# Fitting a minibinder to the glycine cleavage system H protein

Let us begin with the surface the binder covered: a patch of strands and adjoining loops on the glycine cleavage system H protein of Methylorubrum populi. Valines, alanines and a phenylalanine lay there among acidic side chains.

Target sequence: MLRFTDEHEWLRLDGDVATVGITAHAAEQLGDLVFVELPKVGVKLTKGEAAAVVESVKAASDVYAPLSGEVTEVNEAALSDPASVGADPQGAGWLYRLKLDDVSAMDALMDEAAYADFAK

Starting minibinder, 94 residues long: SEDAAVAAQLIERMAPVFLEYLRGDYDPDDLEVFRALRRERDAITRDIERERGDDPDAIPSPARRRRRRRYRPIFHALFQAFVALFRARRRRRQ

Predicted structure:
């Protein structure tokens, strides 16, 4: 299940763990990324809390926790090679994984069609 | 207002850094120049937070998050001004 936020984050659910990243739209707006900051594994995040940072020469953006949960994994490749995030932002450029407090909260987020309309 | 105060704090401390880089003829197309200026911004941000009584290493409060969000576009605007000044100076030297 793939969902999106109005802060240009995507979530892909597998069981009770969501993989989180920035959308292709956000990556295009930012340009080539030069810095990525990720949360620590084991940290509990509340929805709307700043979880990560992505920054290019042009702009920086917070990546907010789209839902409440605990960070279970971070993408080490994004830390060592920030440009890889922009190259495949909705695939290999994922940022972190979040074990959701409430999986049903995914239902309130935008699907792909709704996000495409929001982002145009 | 708080937004004006935030902008003034960063501009006051970052502008001399950008001028020093311009005087030193550091090329903004060199990614290491951007990374160095970014590190200066982060150090200045942490100093400002400590002066306000915050712990920069603690989980940020909503107010600290708002201030950090305001610093980023200010920094990028200053960097773009630096790019423009560097290129104009280069054109006059040619």
């Amino acid at each position: 299940m793939l969902r999106f936020t109005d802060e240009h984050e995507w979530l892909r659910l597998d069981g009770d763990v969501a993989t989180v990243g920035i959308t292709a739209h956000a990556a295009e707006q930012l340009g080539d990324l030069v810095f990525v900051e990720l949360p620590k594994v084991g940290v509990k995040l509340t929805k709307g809390e700043a979880a990560a940072v992505v920054e290019s020469v042009k702009a920086a953006s917070d990546v907010y926790a789209p839902l409440s949960g605990e960070v279970t994994e971070v993408n080490e490749a994004a830390l060592s090679d920030p440009a890889s995030v922009g190259a495949d932002p909705q695939g290999a450029g994922w940022l972190y994984r979040l074990k959701l407090d409430d999986v049903s909260a995914m239902d309130a987020l935008m699907d792909e069609a709704a996000y495409a309309d929001f982002a145009k | 207002s708080e937004d004006a105060a935030v902008a003034a704090q960063l501009i006051e401390r970052m502008a001399p850094v950008f001028l020093e880089y311009l005087r030193g003829d550091y090329d903004p197309d060199d990614l290491e120049v951007f990374r160095a200026l970014r590190r200066e911004r982060d150090a200045i941000t942490r100093d400002i937070e400590r002066e306000r009584g915050d712990d920069p290493d603690a989980i940020p409060s909503p107010a600290r998050r708002r201030r950090r969000r305001r610093y980023r576009p200010i920094f990028h605007a200053l960097f773009q001004a630096f790019v423009a000044l560097f290129r104009a100076r280069r054109r006059r030297r040619q």

The binder met this patch with its second and third helices. Every structure and effect on binding here was computed, not measured. Each variant was built on the best design so far, which we will call the baseline, and compared with it.

## 1. R35A and R69K

Together, R35A in helix 2 and R69K in helix 3 were predicted to improve binding. The binder's R35 had only grazed target V34, and alanine made no lasting contact. At position 69, lysine kept arginine's hydrogen bond to target Y64. These contacts did not explain the gain, and neither substitution could be credited alone. Both entered the baseline.

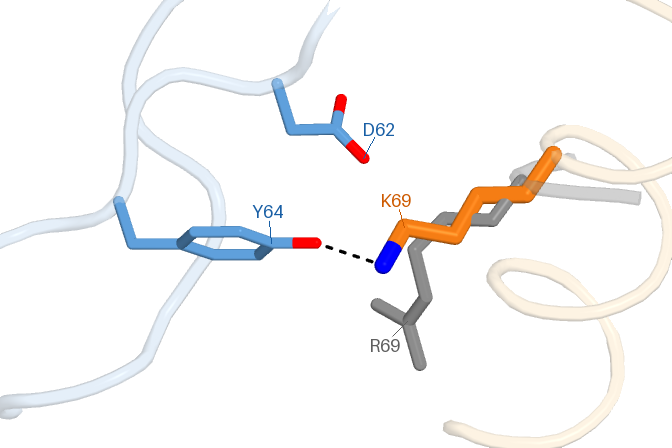
R69K beside target D62 and Y64, with the old side chain gray, the new one orange and target residues blue. Dashes in these pictures mark polar contacts in a single prediction; the text goes by what most predictions agree on, which may be fewer bonds.

## 2. Q80D

With Q80D in helix 3, the design was predicted to bind slightly more weakly, so the baseline stood. Glutamine had brushed target V57, whereas the shorter, charged aspartate found no steady partner. New packing elsewhere, of binder R65 on target E49 and A50 and binder R72 on target V53, apparently did not compensate.

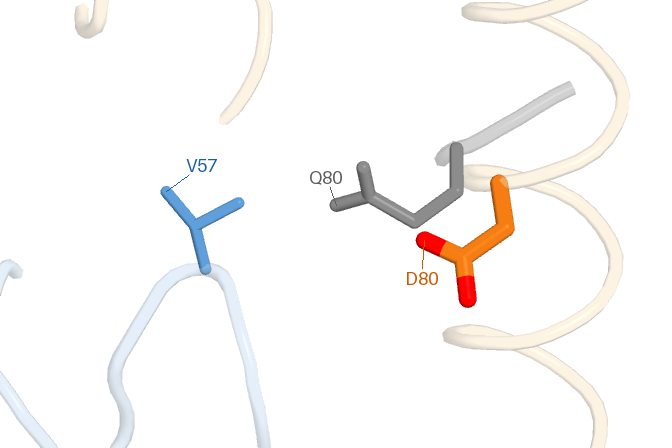
Q80D near target V57.

## 3. F79Y and Q80H

The helix 3 pair F79Y and Q80H was predicted to stabilize the complex and was kept. Both old residues had scarcely reached V57, in a target loop. Now tyrosine packed against it and histidine hydrogen-bonded to its backbone, while binder H76 moved a backbone hydrogen bond from target V57 to S56. A closer hold on this loop may have helped, though the two contributions could not be separated.

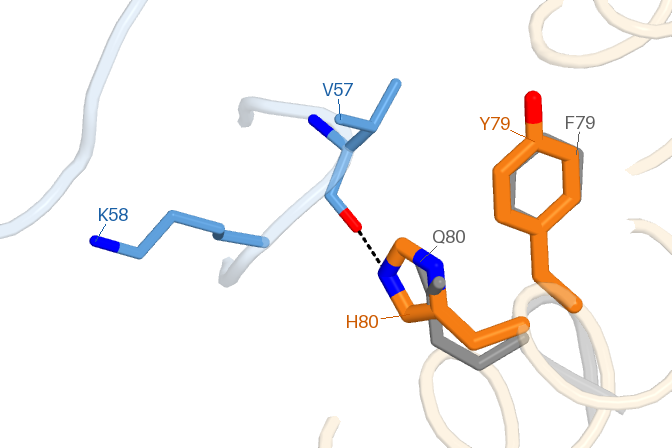
F79Y and Q80H with target V57 and K58.

## 4. P73D

P73D gave a design predicted to bind more tightly, which became the baseline. Neither residue had a steady target contact. Proline disrupts helices, so replacing it may have let helix 3 settle. Nearby, binder R72 gained packing on target V53, and H76 returned its backbone bond to target V57. Binder R38, however, lost its salt bridge to target E55, and K69 its bond to target Y64.

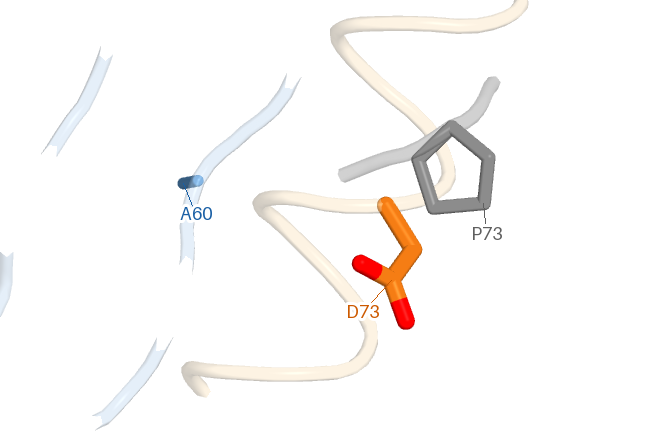
P73D near target A60.

## 5. H76F

H76F, also in helix 3, was predicted to impair binding and was dropped. Histidine had combined packing with hydrogen bonds to target E55 and the V57 backbone. Phenylalanine lay against target E55 and V57 through A60, but its ring could form neither bond, a plausible cause of the loss. The binder also shifted, gaining contact with target F35 while its Y79 left target V57.

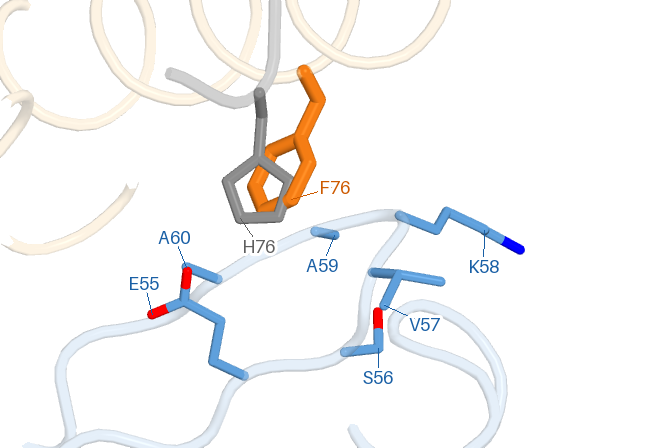
H76F among target residues E55 through A60.

## 6. R38H

In helix 2, R38H was predicted to destabilize the complex, and arginine stayed. It had rested against target F35 and E55. Histidine kept the F35 contact and hydrogen-bonded to E55, while binder F34 traded target S56 for F35. Arginine's reach and positive charge may have suited this acidic spot better than the new bond did.

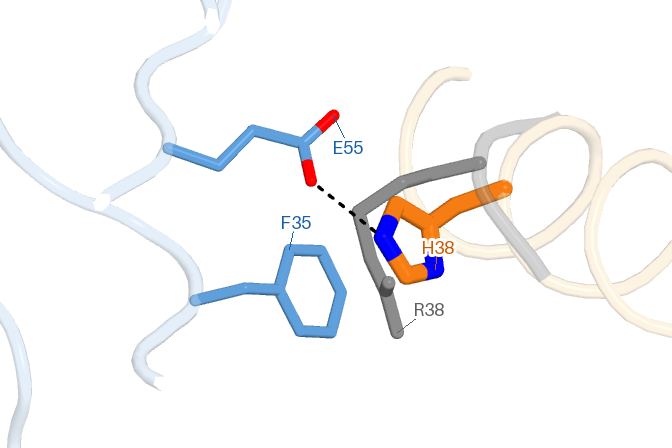
R38H with target F35 and E55.

## 7. R72N and D73W

Combining R72N and D73W in helix 3 left predicted binding about the same, and neither was kept. Asparagine retained arginine's packing on target A60 but lost V53 and the salt bridge to D62. Tryptophan, like aspartate, had no steady partner. The binder shifted, bringing its I59 onto target T46 and G48 and restoring its R38 salt bridge to target E55, which perhaps offset the losses.

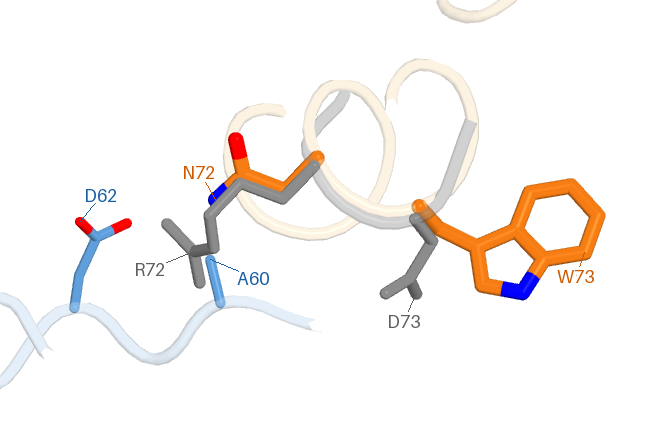
R72N and D73W near target A60 and D62, with the old binder overlaid on the new pose.

## 8. F34L

The F34L variant was predicted to bind far more weakly and was discarded. From helix 2, phenylalanine had spanned target V34, S56 and V57. With leucine, the binder could not be placed reliably. Since this substitution came alone, we can infer that hydrophobicity was not enough, and that the broad, flat ring probably mattered.

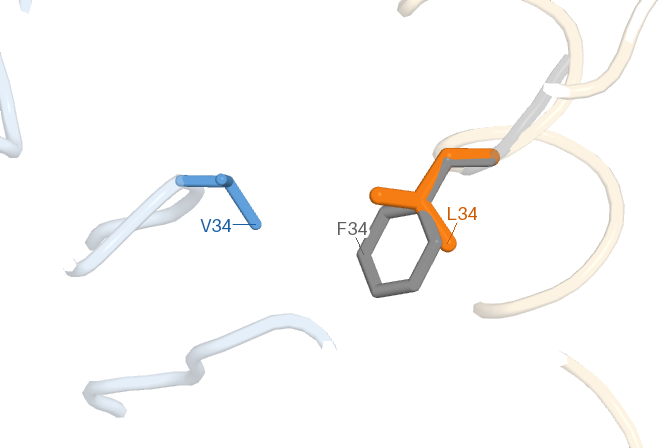
F34L near target V34, with the old binder overlaid on the new pose.

## 9. R72V and H76K

R72V with H76K was predicted to destabilize the complex greatly, so the baseline held. Binder R72 had paired with target D62, and H76 had hydrogen-bonded to target E55 and V57. No dependable arrangement emerged for the variant. Valine cannot form a salt bridge and lysine lacks histidine's ring, so either or both may have been responsible.

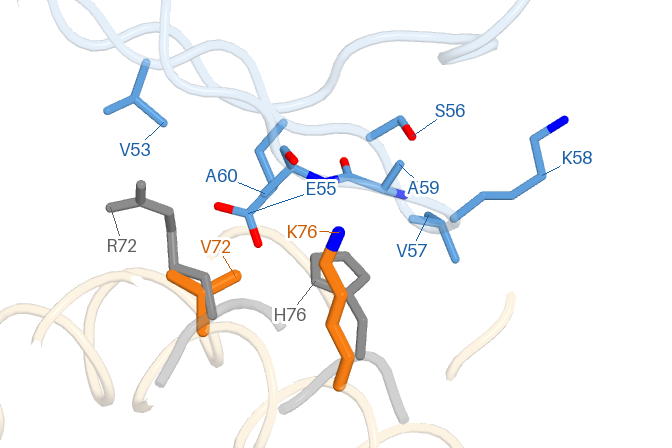
R72V and H76K with target V53 and E55 through A60.

## 10. R65K and Y79I

Predicted binding was essentially unchanged by R65K and Y79I, both in helix 3, and neither was adopted. Lysine preserved the salt bridge to target E49 and added a hydrogen bond to the A50 backbone. Isoleucine only skimmed target V57, where tyrosine had packed, and binder H76 moved its backbone bond to target A60. Gains and losses may have cancelled.

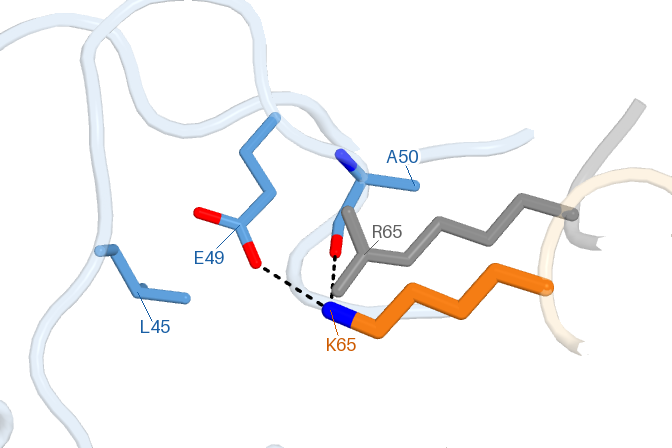
R65K beside target L45, E49 and A50.

## 11. H80D

H80D was predicted to improve binding slightly and joined the baseline. Histidine had packed on target V57 and bonded to its backbone, while aspartate made no lasting contact, so the contacts offered no explanation. Recall that aspartate here had been slightly unfavorable in variant 2. Its effect may have depended on the neighboring substitutions made since.

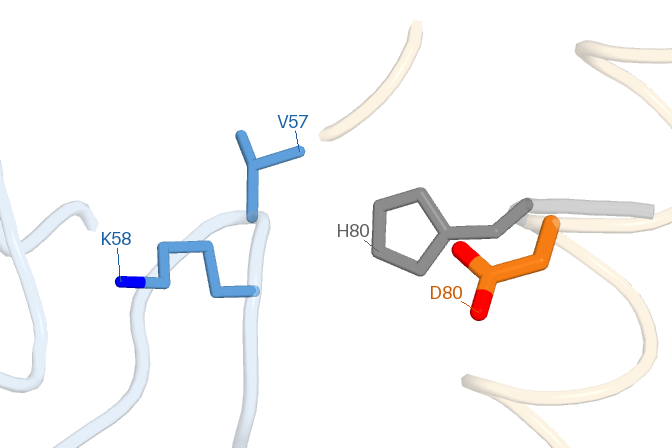
H80D near target V57 and K58.

## 12. H76R and Y79T

Pairing H76R with Y79T was predicted to impair binding severely, and both were rejected. Histidine and tyrosine had both pressed on target V57, with histidine also bonding to E55. Without them, the binder's position was too uncertain to assign contacts. Arginine may have been too long for histidine's niche, or threonine too short to replace tyrosine.

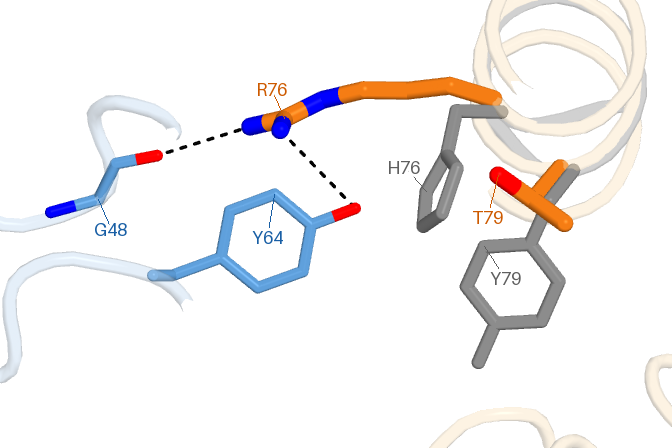
H76R and Y79T with target G48 and Y64, the old binder overlaid on the new pose.

## 13. K69R

K69R, a return to the starting residue, was predicted to make the design bind more weakly. Lysine had hardly reached target D62, whereas arginine packed against it and formed a salt bridge. The contacts therefore did not account for the outcome, a reminder that an added salt bridge need not help. Lysine remained.

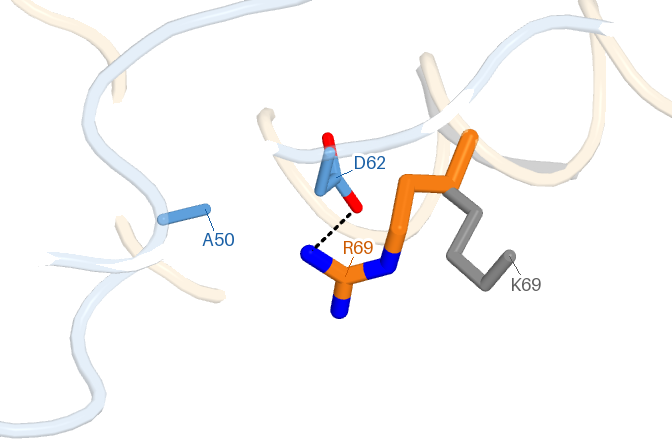
K69R with target A50 and D62.

## 14. R38V and D57W

A variant carrying R38V in helix 2 and D57W in a binder loop was predicted to bind far more weakly and was set aside. Valine still packed on target F35 and E55, but binder F34 lost its E55 contact. Binder D57 had grazed target K40, and tryptophan found no steady partner. Losing positive charge near E55 would fit the R38H result, though the loop substitution could also have contributed.

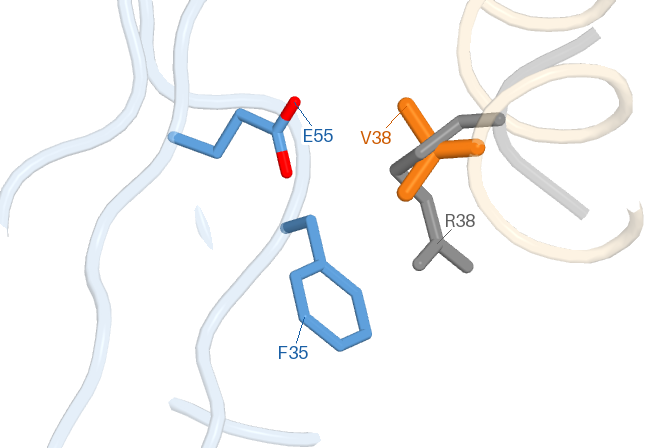
R38V beside target F35 and E55.

## 15. R72M and H76D

R72M and H76D together were predicted to destabilize the complex sharply, leaving the baseline unchanged. The old residues had engaged target D62 and E55, respectively, and the variant had no trustworthy placement. Removing a positive charge and adding a negative one probably suited this acidic surface poorly, although neither was tested alone.

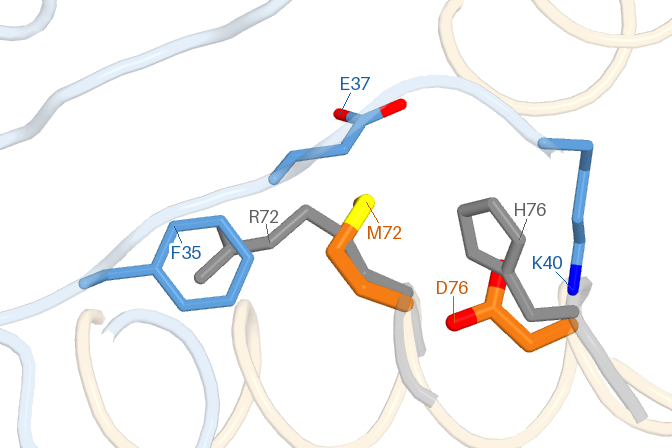
R72M and H76D with target F35, E37 and K40, the old binder overlaid on the new pose.

## What this target wants from a binder

The best design was variant 11, which differed from the start by R35A, R69K, P73D, F79Y and Q80D. It was predicted to bind far more tightly than the starting design, with moderate confidence in the modelled interface.

Final sequence: SEDAAVAAQLIERMAPVFLEYLRGDYDPDDLEVFAALRRERDAITRDIERERGDDPDAIPSPARRRRRKRYRDIFHALYDAFVALFRARRRRRQ

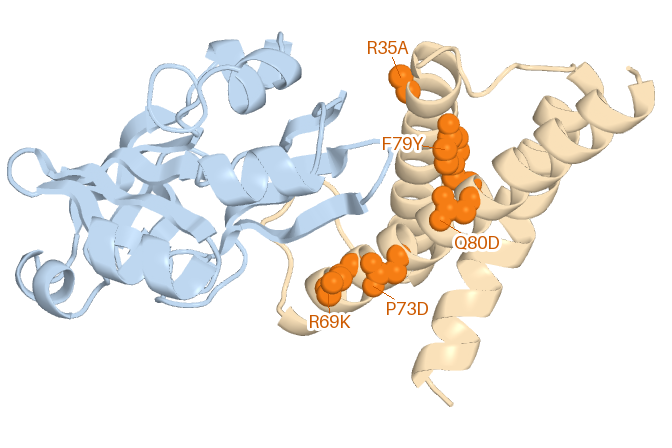
The final complex, with the target pale blue, the binder pale orange and side chains that differ from the start as orange spheres.

So what should we take away? On binder helix 2, the predictions favored an aromatic F34 across target V34 and V57, and a long, positive R38 against target F35 and E55. The untested R41 supplied a salt bridge to E55.

On helix 3, they favored H76, a compact ring that both packed and hydrogen-bonded at target E55 and V57, with Y79 also resting on V57. Binder R65 met target E49 and A50, and R72 paired with target D62, although positions 65, 72 and 79 each tolerated a replacement in one combination. Lysine was preferred to arginine at 69, and aspartate to proline at 73.

The predictions argued against shrinking F34, shortening R38 or replacing H76. Every variant that did so, alone or in a pair, was expected to bind more weakly.